The target is a barstar family protein from Actinomadura.

Target sequence: MTTPPHWLTLTSDPVRAAVDGHACRTRAAFFREAARALAFPDYFGHNWDAFLDCLRDLDRPALTVARADELLADEDPRHLAILLGILAEWEVPTTLAAAPERMPVLRTRLAAALP

Starting antibody Fv, numbered sequentially along each chain: VH: QVQLVQSGAEVKKPGSSVKVSCKASGGSIRVYLIGWVRQAPGQGLEWVGSVYAILGTVNYARKFQGRVTITADKSSNIAYMELTSLRFEDTAVYYCARFQESDDYSSPGDYSFYIAVWGQGTTVTVSS VL: QSALTQPPSASGSPGQSVTISCTGTYNDGSDFVSFSWYQQHAGKVPKLMIFEDSKRPSGVPDRFSGSKSGNTASLTVSGLQAEDEADYYCSSFDSINGVFVFGGGTKLTVL

A model of the two together, with the target as the first chain:
Amino acid sequence: MTTPPHWLTLTSDPVRAAVDGHACRTRAAFFREAARALAFPDYFGHNWDAFLDCLRDLDRPALTVARADELLADEDPRHLAILLGILAEWEVPTTLAAAPERMPVLRTRLAAALP
Amino acid sequence: QVQLVQSGAEVKKPGSSVKVSCKASGGSIRVYLIGWVRQAPGQGLEWVGSVYAILGTVNYARKFQGRVTITADKSSNIAYMELTSLRFEDTAVYYCARFQESDDYSSPGDYSFYIAVWGQGTTVTVSS
Amino acid sequence: QSALTQPPSASGSPGQSVTISCTGTYNDGSDFVSFSWYQQHAGKVPKLMIFEDSKRPSGVPDRFSGSKSGNTASLTVSGLQAEDEADYYCSSFDSINGVFVFGGGTKLTVL
């Protein structure tokens, strides 16, 4: 991937992240951290359908992820593709941050996960 | 909340094609796995195939490979199943279904689905 | 080729318990993570009774219970009632092959 879509920003600059990719290597951890960071309601079901529904109900949501090279890294690659597809559907402003030396890993994973 | 409403019954001749529609309300079909299940008279449930539009993927049961096309139209919120080269044994009720991914996070790479919502079914009769 | 095997029939008297088994065949590298069960009365749309091996959707009576041990899922109907007479299908998703699979179905008769 040479140019990210308009809703997606990649950076190696310091960010104030809503979630830390290191704490979100699995789906279970991601759903827990995202629910906290985006203030999902207590009935959130911790699955992609529920994530989609809760995200849709937010007023102008945005997502910033530190150490994004580790985001869902312990999962089948399809799960990063699902997350990015959900964010793309509503063009949720998303910032993925990674250290300069990890940026190639992140870009490789994004190229495989984005359409 | 989500409802799936299918197109009406079809009577078709052998060798022809049928295209069944499934309109979703109360949610987008783009971000869900949408599948088709059929049931011939007196027979069991049989998965035909599924589309996961947000991932750009489609899977078909082996016996339908080459004869079935499953699509989803984002703008109309309608999924379609087209079955070609119809045979008498294709006579069945065809259900569309919205699949729900399981919450289980026990292992990396593990995932599963179950059918959360069923359409009302569309009877397709193949007769000469 | 993934397969789920159920007995073709089962029966019980009102008030009794009946257990229907569903065994996955894994000789082709299939991987069934969790099972679901569907009830179908004659001429009706199937209805989800159990998902994720043992969970019940809202509105399904607690006399319907599910379990899994190894590659075998079980549906138990306790306190059997006349309206429980139906066909019951187990199902699972084969995550290795990307296919959804149904068992052959079990016709439950209430005597």
């Amino acid at each position: 991937m040479t140019t990210p879509p308009h809703w997606l920003t990649l950076t190696s600059d310091p960010v104030r992240a809503a979630v830390d990719g290191h704490a979100c290597r699995t789906r279970a951890a991601f759903f827990r951290e995202a629910a906290r960071a985006l203030a999902f309601p207590d009935y959130f079901g911790h699955n992609w359908d529920a994530f989609l529904d809760c995200l849709r109900d937010l007023d102008r949501p945005a997502l910033t992820v530190a150490r994004a090279d580790e985001l869902l890294a312990d999962e089948d690659p399809r799960h990063l593709a699902i997350l990015l597809g959900i964010l793309a559907e509503w063009e949720v402003p998303t910032t993925l941050a990674a250290a300069p030396e990890r940026m190639p890993v992140l870009r490789t994973r994004l190229a495989a996960a984005l359409p | 909340q989500v409802q799936l409403v299918q197109s009406g019954a079809e009577v078709k001749k052998p060798g022809s094609s049928v295209k069944v529609s499934c309109k979703a309300s109360g949610g987008s079909i783009r971000v869900y796995l949408i599948g088709w299940v059929r049931q011939a008279p007196g027979q069991g449930l049989e998965w035909v195939g599924s589309v996961y539009a947000i991932l750009g993927t489609v899977n078909y049961a082996r016996k339908f490979q080459g004869r079935v096309t499953i699509t989803a139209d984002k703008s109309s919120n309608i999924a379609y199943m087209e079955l070609t080269s119809l045979r008498f044994e294709d006579t069945a009720v065809y259900y569309c279904a919205r699949f729900q991914e399981s919450d289980d996070y026990s292992s990396p790479g593990d995932y599963s689905f179950y059918i959360a919502v069923w359409g009302q079914g569309t009877t397709v009769t193949v007769s000469s | 080729q993934s397969a789920l095997t159920q007995p073709p029939s089962a029966s019980g008297s009102p008030g009794q318990s009946v257990t229907i088994s569903c065994t996955g065949t894994y000789n082709d590298g299939s991987d069934f993570v969790s099972f679901s069960w569907y009830q179908q009365h004659a001429g009706k749309v199937p209805k989800l009774m159990i998902f994720e091996d043992s969970k019940r959707p809202s509105g399904v009576p607690d006399r319907f219970s599910g379990s899994k041990s190894g590659n075998t899922a079980s549906l138990t109907v306790s306190g059997l009632q006349a309206e429980d007479e139906a066909d019951y299908y187990c199902s699972s998703f084969d995550s290795i092959n990307g296919v959804f699979v149904f068992g052959g179905g079990t016709k439950l008769t209430v005597l």

All structures and binding outcomes here are computed predictions, not measurements.

In the first round, heavy D103P ranks worse than the starting design, which remains the reference. Heavy Asp103 in CDR-H3 has no steady target contact, and with proline the complex cannot be placed confidently. Proline may restrict the loop's shape, but no contacts are available to confirm this.

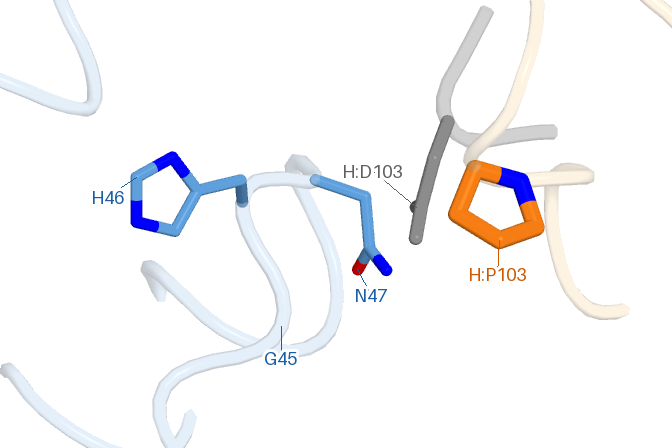
Heavy D103P, with the old side chain in gray, the new one in orange and target Gly45, His46 and Asn47 in blue. Dashes in these pictures mark polar contacts in a single prediction; the text counts only contacts that most of the models share.

Heavy G109N ranks about the same, so the reference stands. The CDR-H3 glycine only grazes target Asp76, and asparagine finds no lasting partner for its amide.

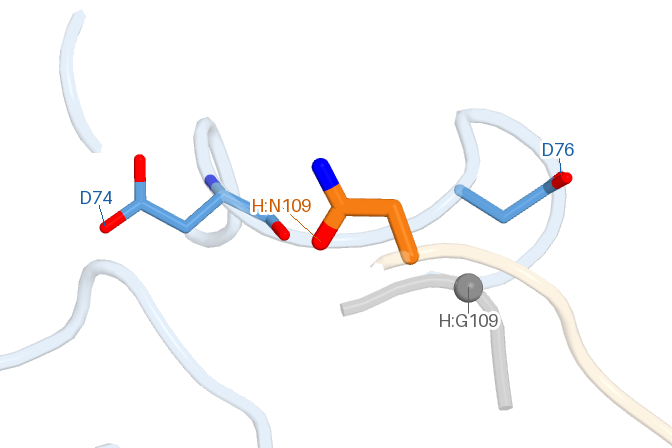
Heavy G109N beside target Asp74 and Asp76.

Heavy S28H is predicted to bind more tightly and becomes the reference. The CDR-H1 serine has no consistent contact. In a shifted pose, histidine rests against target Leu52 and hydrogen-bonds to target Asp53, while its backbone bonds to target Asp49. A ring with polar nitrogens plausibly suits this mix of hydrophobic and acidic neighbours.

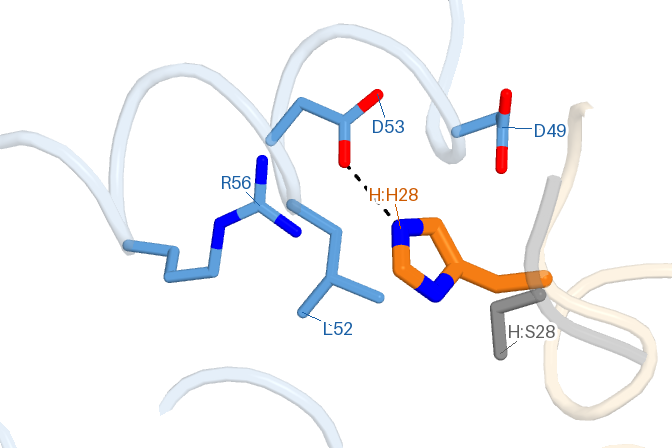
Heavy S28H with target Asp49, Leu52, Asp53 and Arg56, the old binder overlaid on the new pose.

Light D31R ranks better and is carried forward. The replacement reverses a charge in CDR-L1, but neither side chain steadily touches the target, so the contacts leave the gain unexplained.

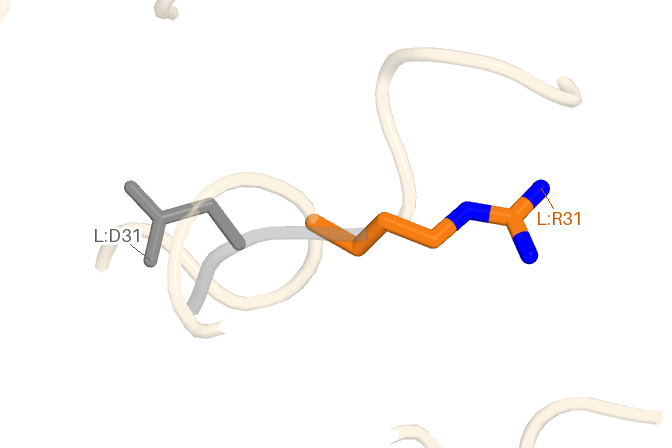
Light D31R, with no target residue near enough to draw.

Heavy R30S+S106G is a far poorer predicted binder and is dropped. Heavy Arg30 in CDR-H1 lies against target Glu89 and forms a salt bridge with it, whereas serine merely brushes target Leu52. Heavy position 106 has no steady contact before or after, and heavy His28 gains a hydrogen bond to target Arg56. Shortening heavy residue 30 is the likelier cause, though the replacements are not tested separately.

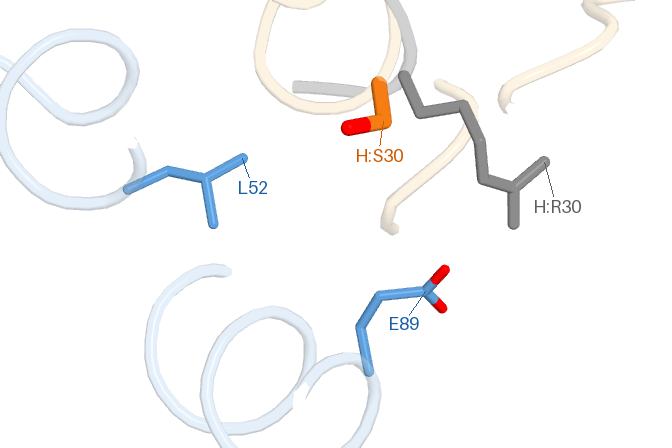
Heavy R30S with target Leu52 and Glu89.

Heavy H28S ranks far worse, and histidine stays. Serine keeps the backbone hydrogen bond to target Asp49 but gives up target Leu52 and Asp53. Heavy Tyr32 also loses its hydrogen bond to target Asp49. The histidine's value therefore seems to lie in its side chain.

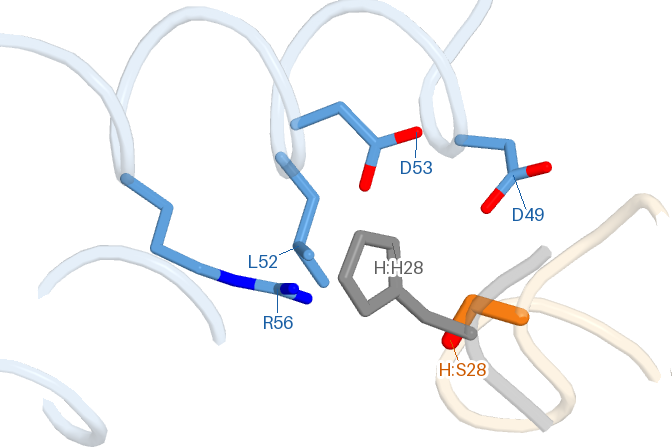
Heavy H28S near target Asp49, Leu52, Asp53 and Arg56.

With heavy Y52F, the design is predicted to bind better and becomes the reference. Both rings sit against target Ile82 from CDR-H2, so the contacts show no difference. Removing the hydroxyl may make the ring easier to bury beside this nonpolar residue.

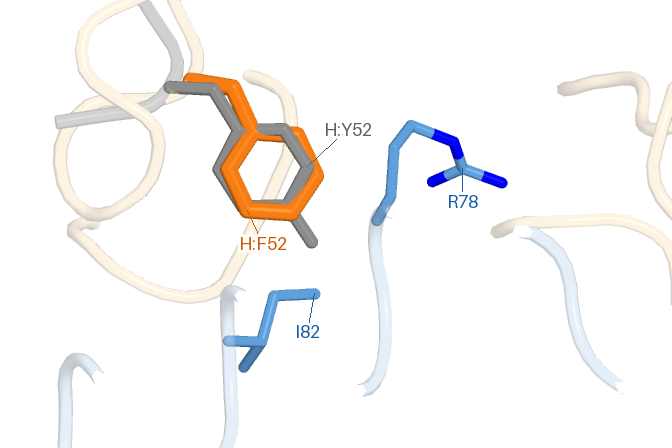
Heavy Y52F with target Arg78 and Ile82.

Heavy I54V is predicted to bind much more weakly and is not kept. The CDR-H2 isoleucine covers Ile82, Gly85 and Ile86 on a target helix, while valine reaches only Gly85. Heavy Lys74 gains packing against target Glu89, but heavy Arg30, Val31 and Leu55 lose theirs against target Leu52, Trp48 and Arg78, respectively. Isoleucine's extra carbon probably helps fill the hollow that glycine leaves on the helix.

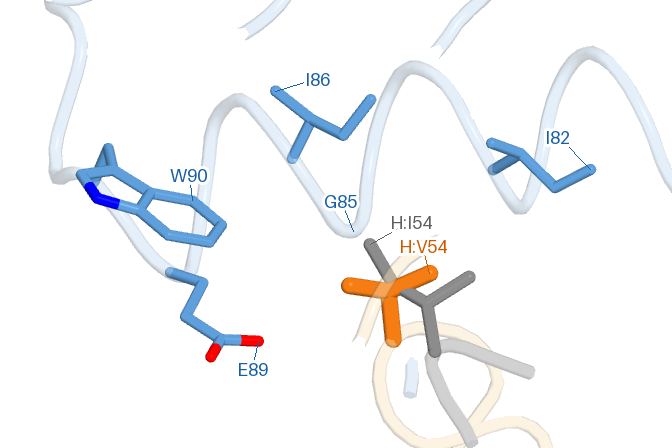
Heavy I54V facing target Ile82, Gly85, Ile86, Glu89 and Trp90.

Heavy E101Y ranks far worse, leaving the reference unchanged. The CDR-H3 glutamate forms salt bridges with target Arg27 and Arg78 and a hydrogen bond with target His79. Tyrosine only leans on that Arg78, and the pose moves. Heavy Ile54 now meets target Glu89, but heavy Arg30, Val31 and Pro108 lose packing. A neutral ring appears unable to stand in for a carboxylate at this basic patch.

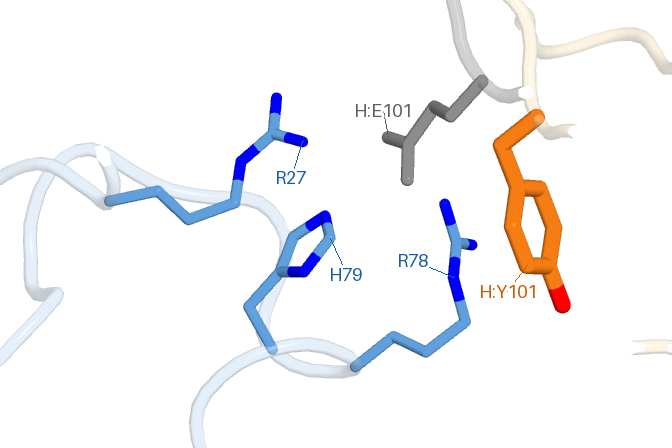
Heavy E101Y with target Arg27, Arg78 and His79.

Heavy R30I+F113Y is a better predicted binder, and both replacements enter the reference. Heavy residue 30 trades its contacts with target Leu52 and Glu89, including the salt bridge, for hydrophobic packing against target Trp90. In CDR-H3, tyrosine hydrogen-bonds to target Arg78, which phenylalanine only skims. Heavy His28 also settles against target Arg56, and heavy Lys74, in the framework, against target Glu89 and Trp90. Neither replacement can be credited alone, but the arginine's salt bridge is evidently dispensable in this combination.

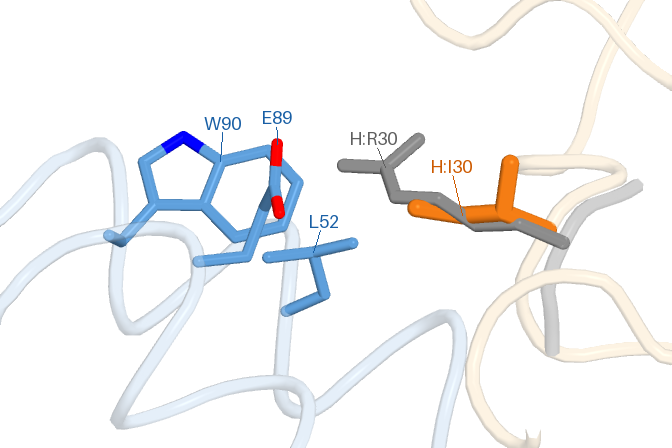
Heavy R30I beside target Leu52, Glu89 and Trp90.

Heavy L55H is predicted to bind far worse and is discarded. The CDR-H2 leucine nestles against target Arg78, Ala81 and Ile82. In a shifted pose, histidine touches target Ala81 and Ala113. Heavy Asp103 gains a salt bridge to target Arg27, but heavy Glu101 comes close to the like-charged target Asp76, and heavy His28 and Lys74 lose their newly gained packing. A polar ring probably fits this largely nonpolar spot poorly.

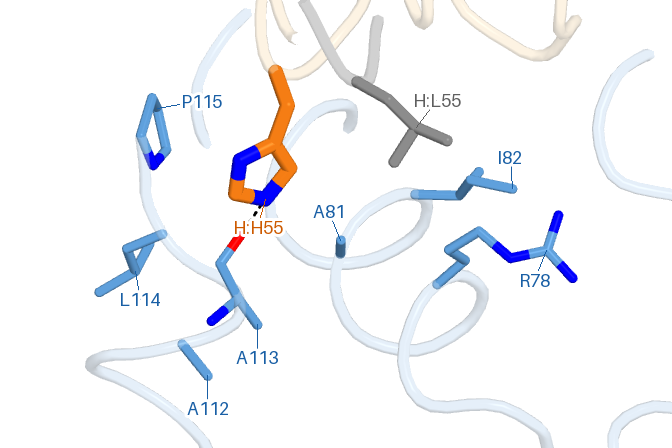
Heavy L55H with target Arg78, Ala81, Ile82 and Ala112 through Pro115.

Heavy I54V+E101T ranks far worse, and neither replacement is kept. As the pose shifts, valine lies on target Ala81 and Ile82, leaving target Gly85 and Ile86. Threonine only grazes target Asp76 and His79, with none of the glutamate's salt bridges, and heavy Ile30 leaves target Trp90. Valine alone is already costly in an earlier round, so threonine's share is uncertain.

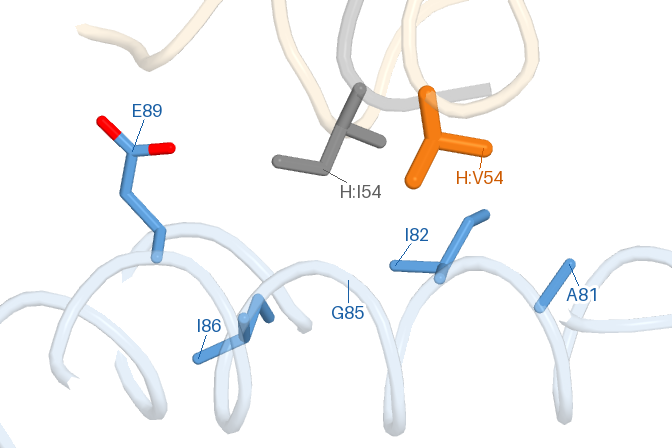
Heavy I54V with target Ala81, Ile82, Gly85, Ile86 and Glu89.

Heavy Y111A is predicted to bind more weakly and is set aside. The CDR-H3 tyrosine lies across target Asp76 and Arg78, whereas alanine scarcely reaches the arginine. Heavy Pro108 also loses its packing against target Glu75 and Asp76, suggesting that the ring helps seat the surrounding loop.

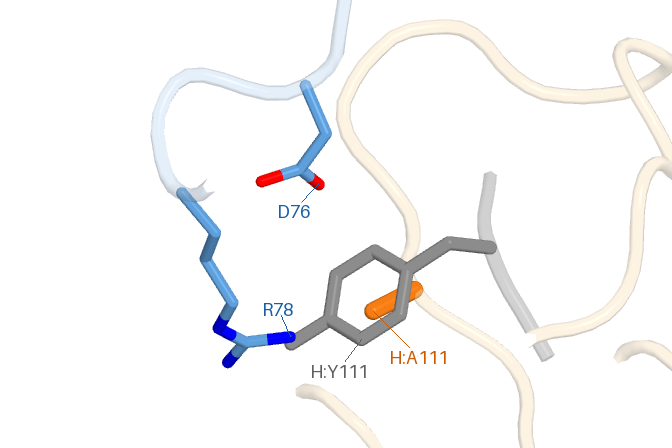
Heavy Y111A near target Asp76 and Arg78.

Heavy Y111T ranks worse, so tyrosine remains. Threonine hydrogen-bonds to target Asp76 and still rests against target Arg78. The new bond apparently does not make up for the broad surface of an aromatic ring.

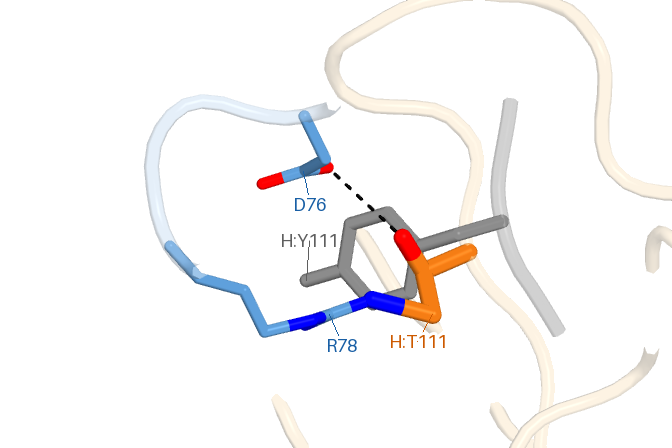
Heavy Y111T near target Asp76 and Arg78.

Heavy H28S, made on the current reference, is a far poorer predicted binder and is dropped. Serine again keeps only the backbone bond to target Asp49, losing the packing against target Leu52 and Arg56 and the hydrogen bond to target Asp53. Heavy Pro108 also parts from target Glu75 and Asp76, so the effect seems to extend beyond CDR-H1.

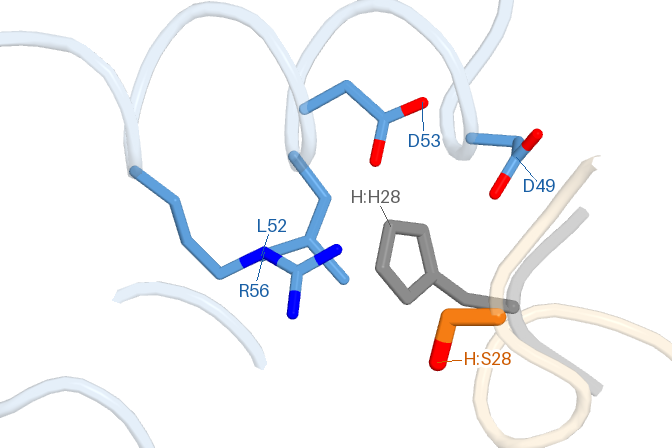
Heavy H28S with target Asp49, Leu52, Asp53 and Arg56.

The best design carries heavy S28H+R30I+Y52F+F113Y and light D31R. It ranks far better than the start, and its interface is confidently predicted.

Final sequence: VH: QVQLVQSGAEVKKPGSSVKVSCKASGGHIIVYLIGWVRQAPGQGLEWVGSVFAILGTVNYARKFQGRVTITADKSSNIAYMELTSLRFEDTAVYYCARFQESDDYSSPGDYSYYIAVWGQGTTVTVSS VL: QSALTQPPSASGSPGQSVTISCTGTYNDGSRFVSFSWYQQHAGKVPKLMIFEDSKRPSGVPDRFSGSKSGNTASLTVSGLQAEDEADYYCSSFDSINGVFVFGGGTKLTVL

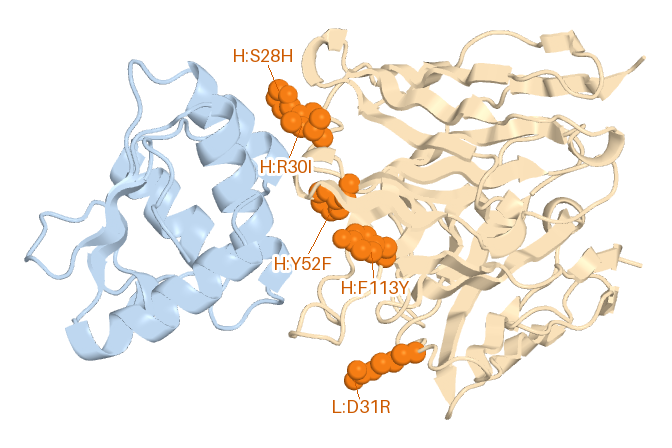
The final complex, with the target in pale blue, the binder in pale orange and side chains that differ from the start as orange spheres.

Against this target, the predictions favor a hydrophobic heavy-chain patch flanked by polar contacts. Heavy Phe52, Ile54 and Leu55, with heavy Val31, cover the target helix around Ile82 and Ile86, where well-fitting nonpolar side chains are preferred. An acid at heavy 101 pairs with target Arg27 and Arg78, and an aromatic ring at heavy 111 covers target Asp76 and Arg78. Histidine at heavy 28 combines packing with a hydrogen bond to target Asp53. Heavy Ile30 and Tyr113 are favored as a pair, in a design where heavy Lys74 forms a salt bridge with target Glu89. Light Arg31 is favored without an evident contact.

The predictions argue against smaller side chains at heavy 28, 54 and 111, histidine at heavy 55, loss of the charge at heavy 101, proline at heavy 103 and, less certainly, serine at heavy 30.